Student: The target is the antitoxin SocA-like Panacea domain-containing protein from Ligilactobacillus salivarius: MMEKFELQSPMAVANFIIGVAKKEDKPVTNLKLQKVLFFLQGYCLSEYDTPLINGNFSKWRYGPVEEEVYGDFKYYGPAPIENKSIYFNKEKIEFYSEEVNLPNEFKKILQEVISKMLDVETWELVNLTHYHSSWKDYKEQVLAQIVIHYTNEEIAACFNDCRLKLGV

The starting design is a 77-residue minibinder: VFRPSPIILLLAELFVAAYLSYRKRIGGERLSPRTLNRLLDRFVPEIAEDYGVDSEEDLEAIKEQARRMIEAEDARE

In silico complex, binder last:
Amino acid sequence: MMEKFELQSPMAVANFIIGVAKKEDKPVTNLKLQKVLFFLQGYCLSEYDTPLINGNFSKWRYGPVEEEVYGDFKYYGPAPIENKSIYFNKEKIEFYSEEVNLPNEFKKILQEVISKMLDVETWELVNLTHYHSSWKDYKEQVLAQIVIHYTNEEIAACFNDCRLKLGV
Amino acid sequence: VFRPSPIILLLAELFVAAYLSYRKRIGGERLSPRTLNRLLDRFVPEIAEDYGVDSEEDLEAIKEQARRMIEAEDARE
């Protein structure tokens, strides 16, 4: 039976990954978070022919980056992320975090996938993206700071070529 | 002798109430100092804007008052 799900904000998915990382005591940095987001998008494109994340991935020096999420966690520098992204509702005078809106059975599947990706060393995740043609063929432009986005086809291809090393 | 103006105190109290309410909703654990400082820096100006408070001196006074109130709450635990 094919899972039905709607696109989720990049920040909601990031917060879901941070929640899994915290529950399992698998610290995640901003750099690692970006790679897990990217490969999770690839998983969904490959398994369900449907993106999970309503956002783009840019080709940066250290691989794929979702820029909204990167910006929100930049203040950690290289340190592990300790808390979800927190927003403020000015009208209600209320702090909140964006959460995914997905069926519970599907969240369980994604949690298991994320858990396996979190077990991969950060620099292995970076290397997996660097050696793939979807990044490697654009290296000169990336280093010249030209803005280039991954296509969904590139994201799925990178995931499929790397899935054995991701353990998924 | 320093005492916060009524508006400084009000705005700090609004921030602290929202912060403690959020902390309770997520299970009561303290947020990291790095996260707290980010929330102060990012959202004290937003809270203060509606009250016409925008001087750097006043914004810092609100942040410092809020920190003191949160530290006092943490000391009770």

How does it sit on the target?

Tutor: All structures and binding effects here are computed predictions, not measurements. The binder's first helix lays F15, A18 and Y22 against a target strand around F95. From its second helix, L39, F43 and I47 cover a patch including target I86, Y87 and F88. Binder R38 and R42 pair with target D72, and binder E49 and D50 with target K90. The loop between these helices meets target E82 and N83.

Student: Is the first step, Y22→S/R38→V, predicted to gain affinity?

Tutor: No, predicted affinity falls sharply. Binder Y22 normally rests against target I86, F95 and Y96 and hydrogen-bonds to S97, while binder R38 meets target D72 and Y75. With both shortened, no reliable pose emerges, and neither swap can take the blame alone.

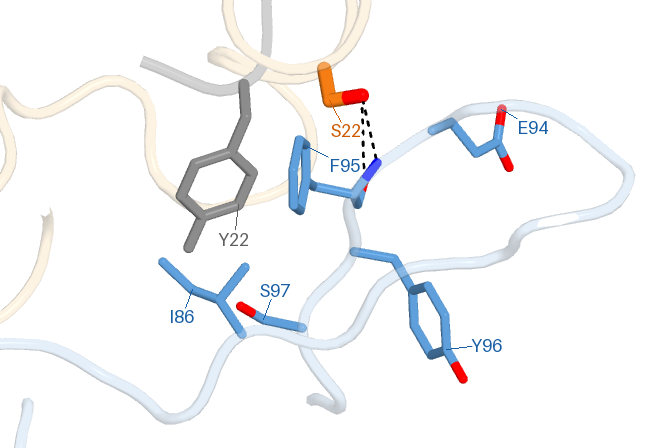
Y22→S near target I86, F95, Y96 and S97, with the old side chain gray, the new one orange and target residues blue. Each close-up shows one of several predicted models, with close polar atoms joined by dashes; a bond that most other predictions lack is treated as absent in the text.

Student: True or false: Y19→I/D50→E is expected to favor binding.

Tutor: False; predicted binding hardly moves. Binder I19 settles against target F95, which Y19 only grazed, and E50 keeps the salt bridge to target K90, though E49 loses its own. The start remains the working design.

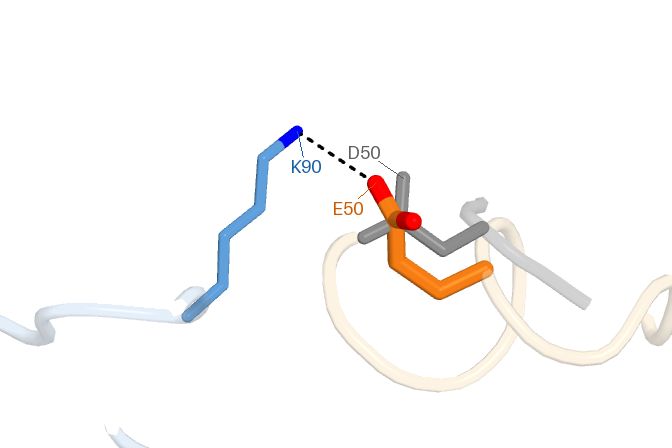
D50→E beside target K90.

Student: Is F15→L/S32→F predicted to strengthen or weaken binding?

Tutor: To weaken it. Binder L15 still touches target F95 and adds F88. F32 keeps the backbone hydrogen bond to target N83 but loses serine's side-chain bonds to E82 and N83. The cost could come from removing one ring or adding the other.

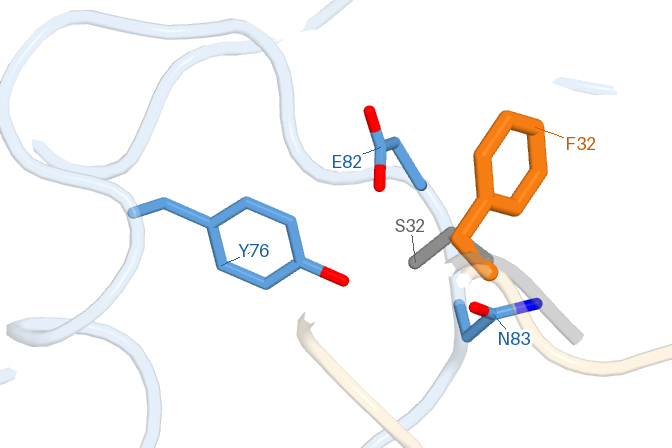
S32→F among target Y76, E82 and N83.

Student: Does E49→N raise the predicted affinity?

Tutor: No, it is essentially unchanged. Asparagine gives up the salt bridge to target K90, which therefore looks dispensable, perhaps because binder D50 pairs with the same lysine.

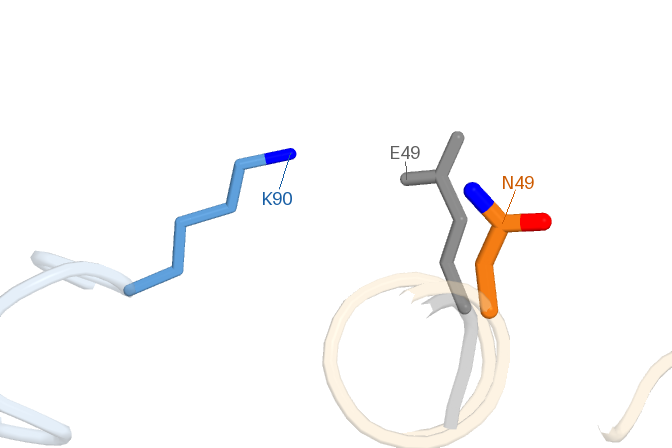
E49→N near target K90.

Student: True or false: Y22→K would favor binding in the model.

Tutor: False; it is predicted to disfavor binding heavily. Lysine still reaches target I86, F95 and S97, but loses Y96. A flexible, charged chain is probably a poor substitute for a broad ring on this largely nonpolar surface.

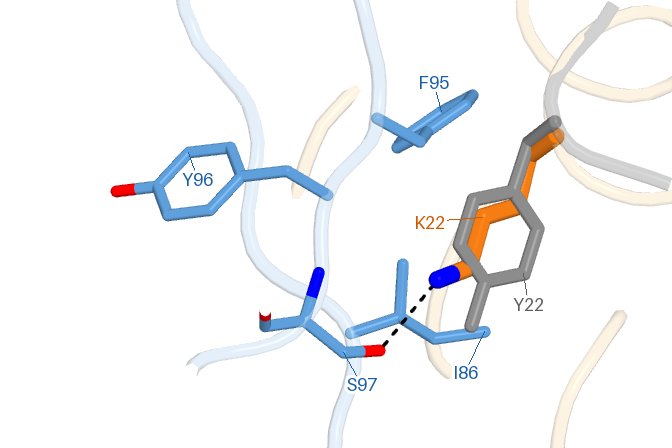
Y22→K against target I86, F95, Y96 and S97.

Student: Does F43→Y/D50→Y strengthen or weaken predicted binding?

Tutor: Neither; it stays about the same. Binder Y43 keeps the contacts with target Y87, F88 and F95 and adds a hydrogen bond to the backbone of I86. Y50 finds no lasting partner, and both salt bridges to target K90 disappear, so gain and loss may cancel.

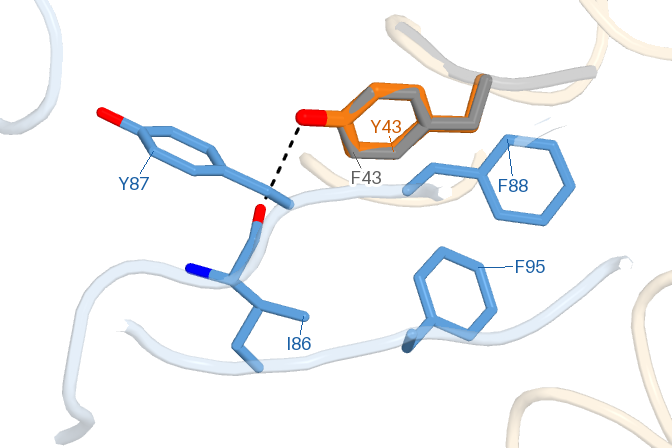
F43→Y among target I86, Y87, F88 and F95.

Student: Is L39→F/F43→I a predicted gain in affinity?

Tutor: No, a large loss. Binder L39 ordinarily touches target I86, and F43 the neighboring aromatic rings. The variant has no dependable pose, so contacts cannot explain it, though moving the bulk may spoil the fit.

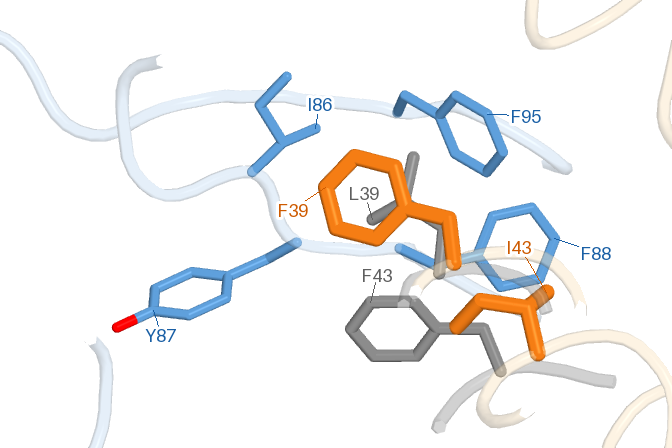
L39→F/F43→I with target I86, Y87, F88 and F95.

Student: True or false: F43→W is predicted to favor binding.

Tutor: False; it makes little difference. Tryptophan retains the aromatic contacts and hydrogen-bonds to the target's I86 backbone. Binder E46 gains bonds to target K90, while R38 loses its bridge to target D72. A larger ring seems tolerated here.

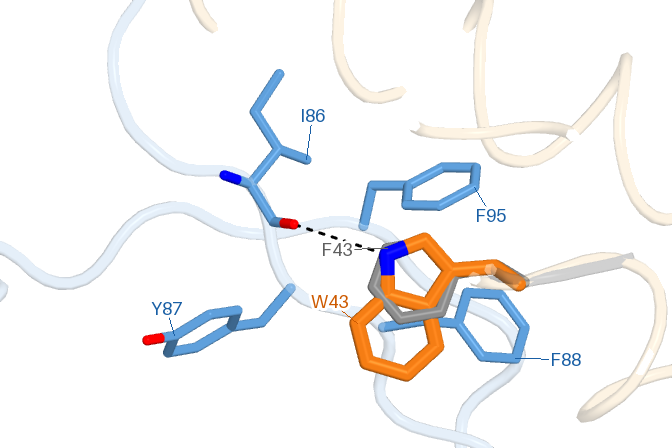
F43→W against target I86, Y87, F88 and F95.

Student: Is F15→Q/Y19→F expected to strengthen or weaken binding?

Tutor: To weaken it. Both new side chains touch target F95, so the contacts offer no clear cause. Both variants replacing binder F15 fare worse, hinting that its ring matters, but neither isolates that swap.

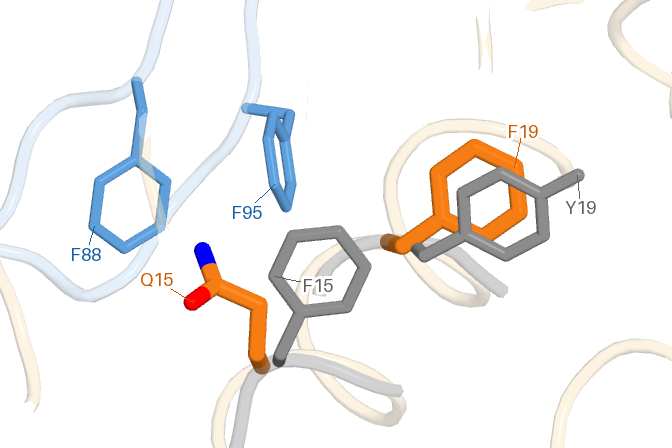
F15→Q/Y19→F beside target F88 and F95.

Student: Does F43→Y/I47→L bring a computed gain in affinity?

Tutor: Yes, predicted affinity improves, and both swaps enter the working design. Binder Y43 adds its hydrogen bond to the target's I86 backbone. L47 keeps target F88 and reaches I93, which binder L14 now touches too. Broader nonpolar contact may complement the new bond, but neither swap is tested alone.

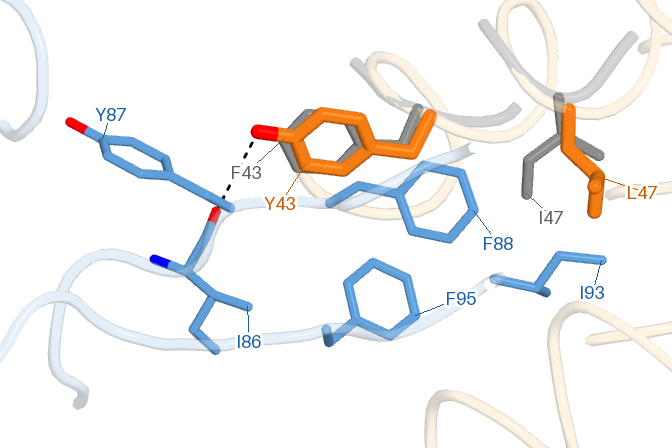
F43→Y/I47→L among target I86, Y87, F88, I93 and F95.

Student: True or false: added to this working design, L39→F is expected to favor binding.

Tutor: False; predicted binding is far weaker. Phenylalanine touches target I86 and F95, just as leucine does in this design, while binder R38 loses its bridge to target D72. The ring may be too bulky for the space.

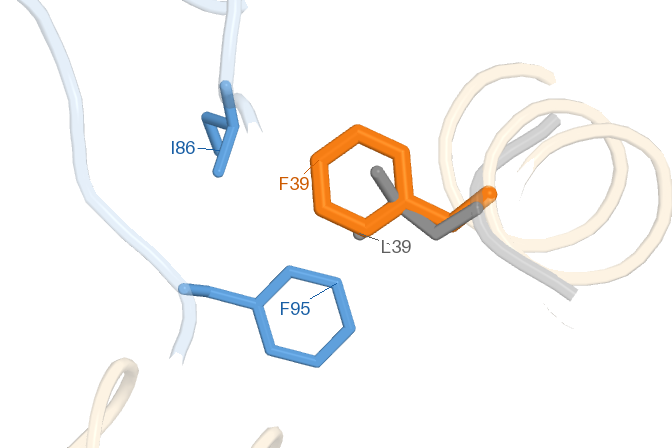
L39→F against target I86 and F95.

Student: Does A18→V strengthen or weaken modelled binding?

Tutor: It weakens it greatly. Alanine touches target I93 and F95, whereas valine keeps only F95, and binder L14 also loses I93. The branched side chain probably pushes the helix away from the strand.

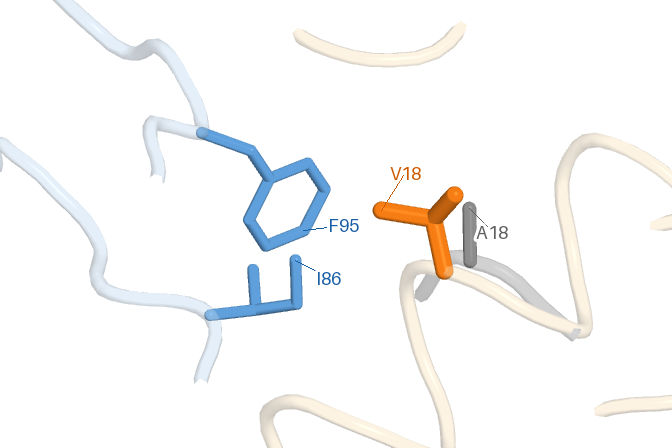
A18→V near target I86 and F95, with the old binder laid onto the new pose.

Student: Is R38→M/E46→L predicted to gain affinity?

Tutor: No, it stays about level. Binder M38 keeps target Y75 but cannot form the salt bridge to D72. L46 leans on target K90, which E46 only brushed. Neither swap is kept.

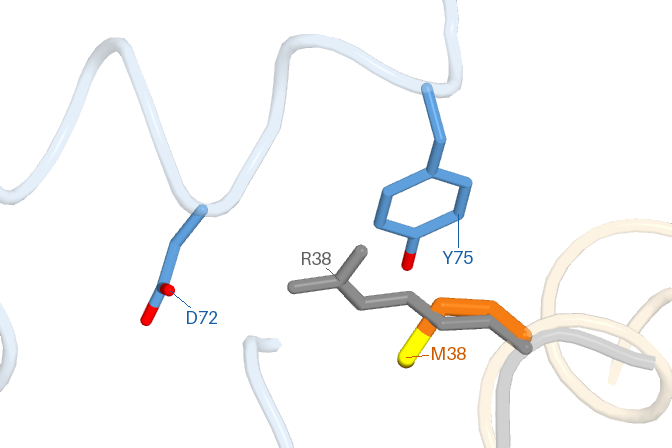
R38→M beside target D72 and Y75.

Student: True or false: A61→E would favor modelled binding.

Tutor: False; it is essentially unaffected. This position lies on the binder's third helix, where neither side chain makes lasting contact with the target.

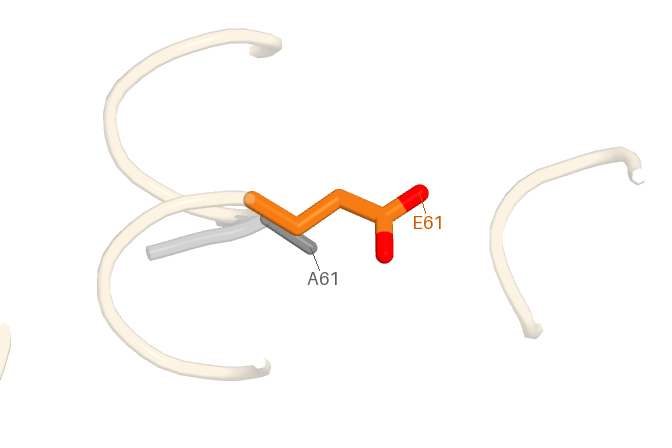
A61→E, with no target residue close enough to draw.

Student: Is S32→A predicted to strengthen or weaken binding?

Tutor: To strengthen it, so it joins the working design. In the binder's loop, alanine keeps the contact with target E82 and the backbone hydrogen bond to N83, losing serine's side-chain bond to N83. The contacts don't explain the gain; perhaps that bond never repays the cost of stripping water from the hydroxyl.

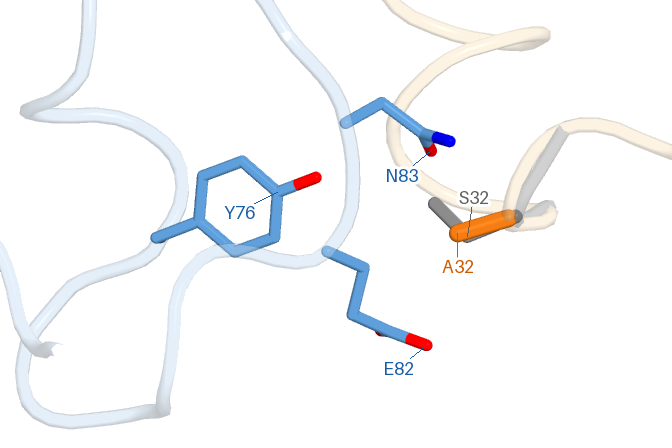
S32→A among target Y76, E82 and N83.

Student: Does the step R30→P/R38→H raise predicted affinity?

Tutor: No, it barely changes, and the working design stands. Binder loop position 30 has no steady partner either way, and H38 keeps target Y75 but loses D72. Binder E29, T35 and L47 also lose contacts with target K22, Y75 and I93, respectively.

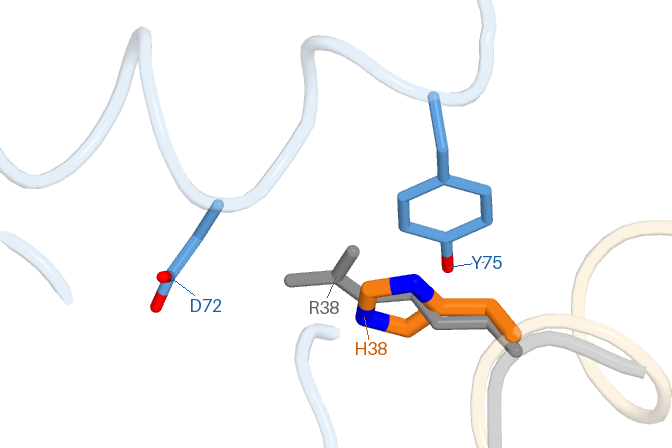
R38→H beside target D72 and Y75.

Student: True or false: R38→H/E46→V is expected to favor binding.

Tutor: True, and both swaps are kept. Binder H38 again holds target Y75 without the D72 bridge, while V46 nestles against target F88 and K90, which glutamate scarcely reached. That nonpolar contact plausibly helps, though the valine is never tested alone.

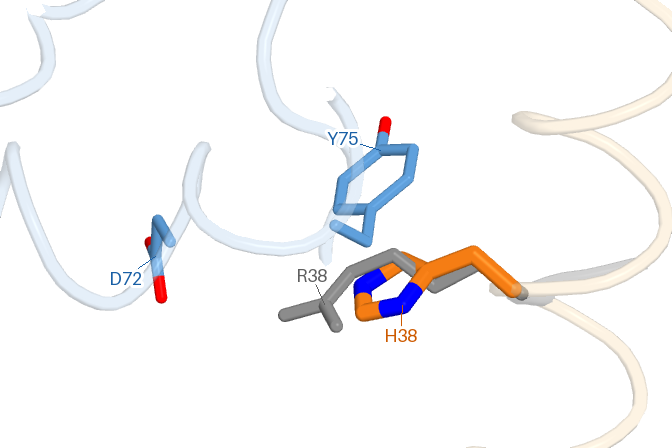
R38→H with target D72 and Y75.

Student: Which design is best overall?

Tutor: The one carrying S32→A/R38→H/F43→Y/E46→V/I47→L. It has a confidently modelled interface and is predicted to bind far better than the start: VFRPSPIILLLAELFVAAYLSYRKRIGGERLAPRTLNHLLDRYVPVLAEDYGVDSEEDLEAIKEQARRMIEAEDARE

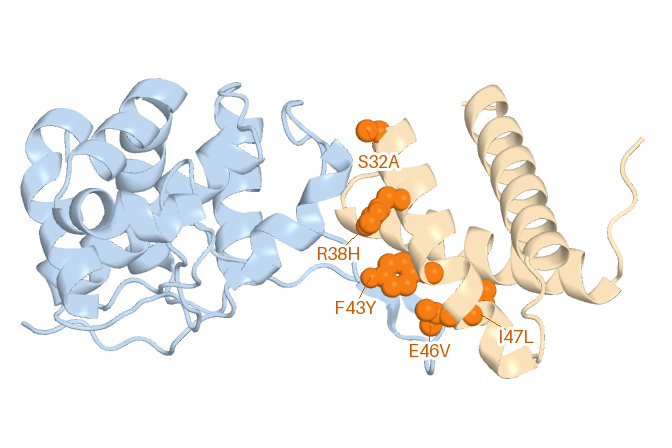
The final complex, target pale blue and binder pale orange, with side chains that differ from the start as orange spheres.

Student: What does this target want from a binder?

Tutor: The predictions favor closely fitted, mostly nonpolar cover over target I86, F88, I93 and F95. On the binder, that means tyrosine at 22, probably phenylalanine at 15, small alanine at 18 and leucine at 39. Position 43 accepts several aromatic rings, and tyrosine there does well alongside leucine at 47. Alanine is preferred to serine at 32, and valine at 46 works together with histidine at 38. The salt bridges from binder positions 38 and 49 appear expendable.

The predictions argue against extra bulk at 18 or 39 and against giving up the ring at 22. At those positions, a side chain can touch much the same target residues and still seem to fit poorly.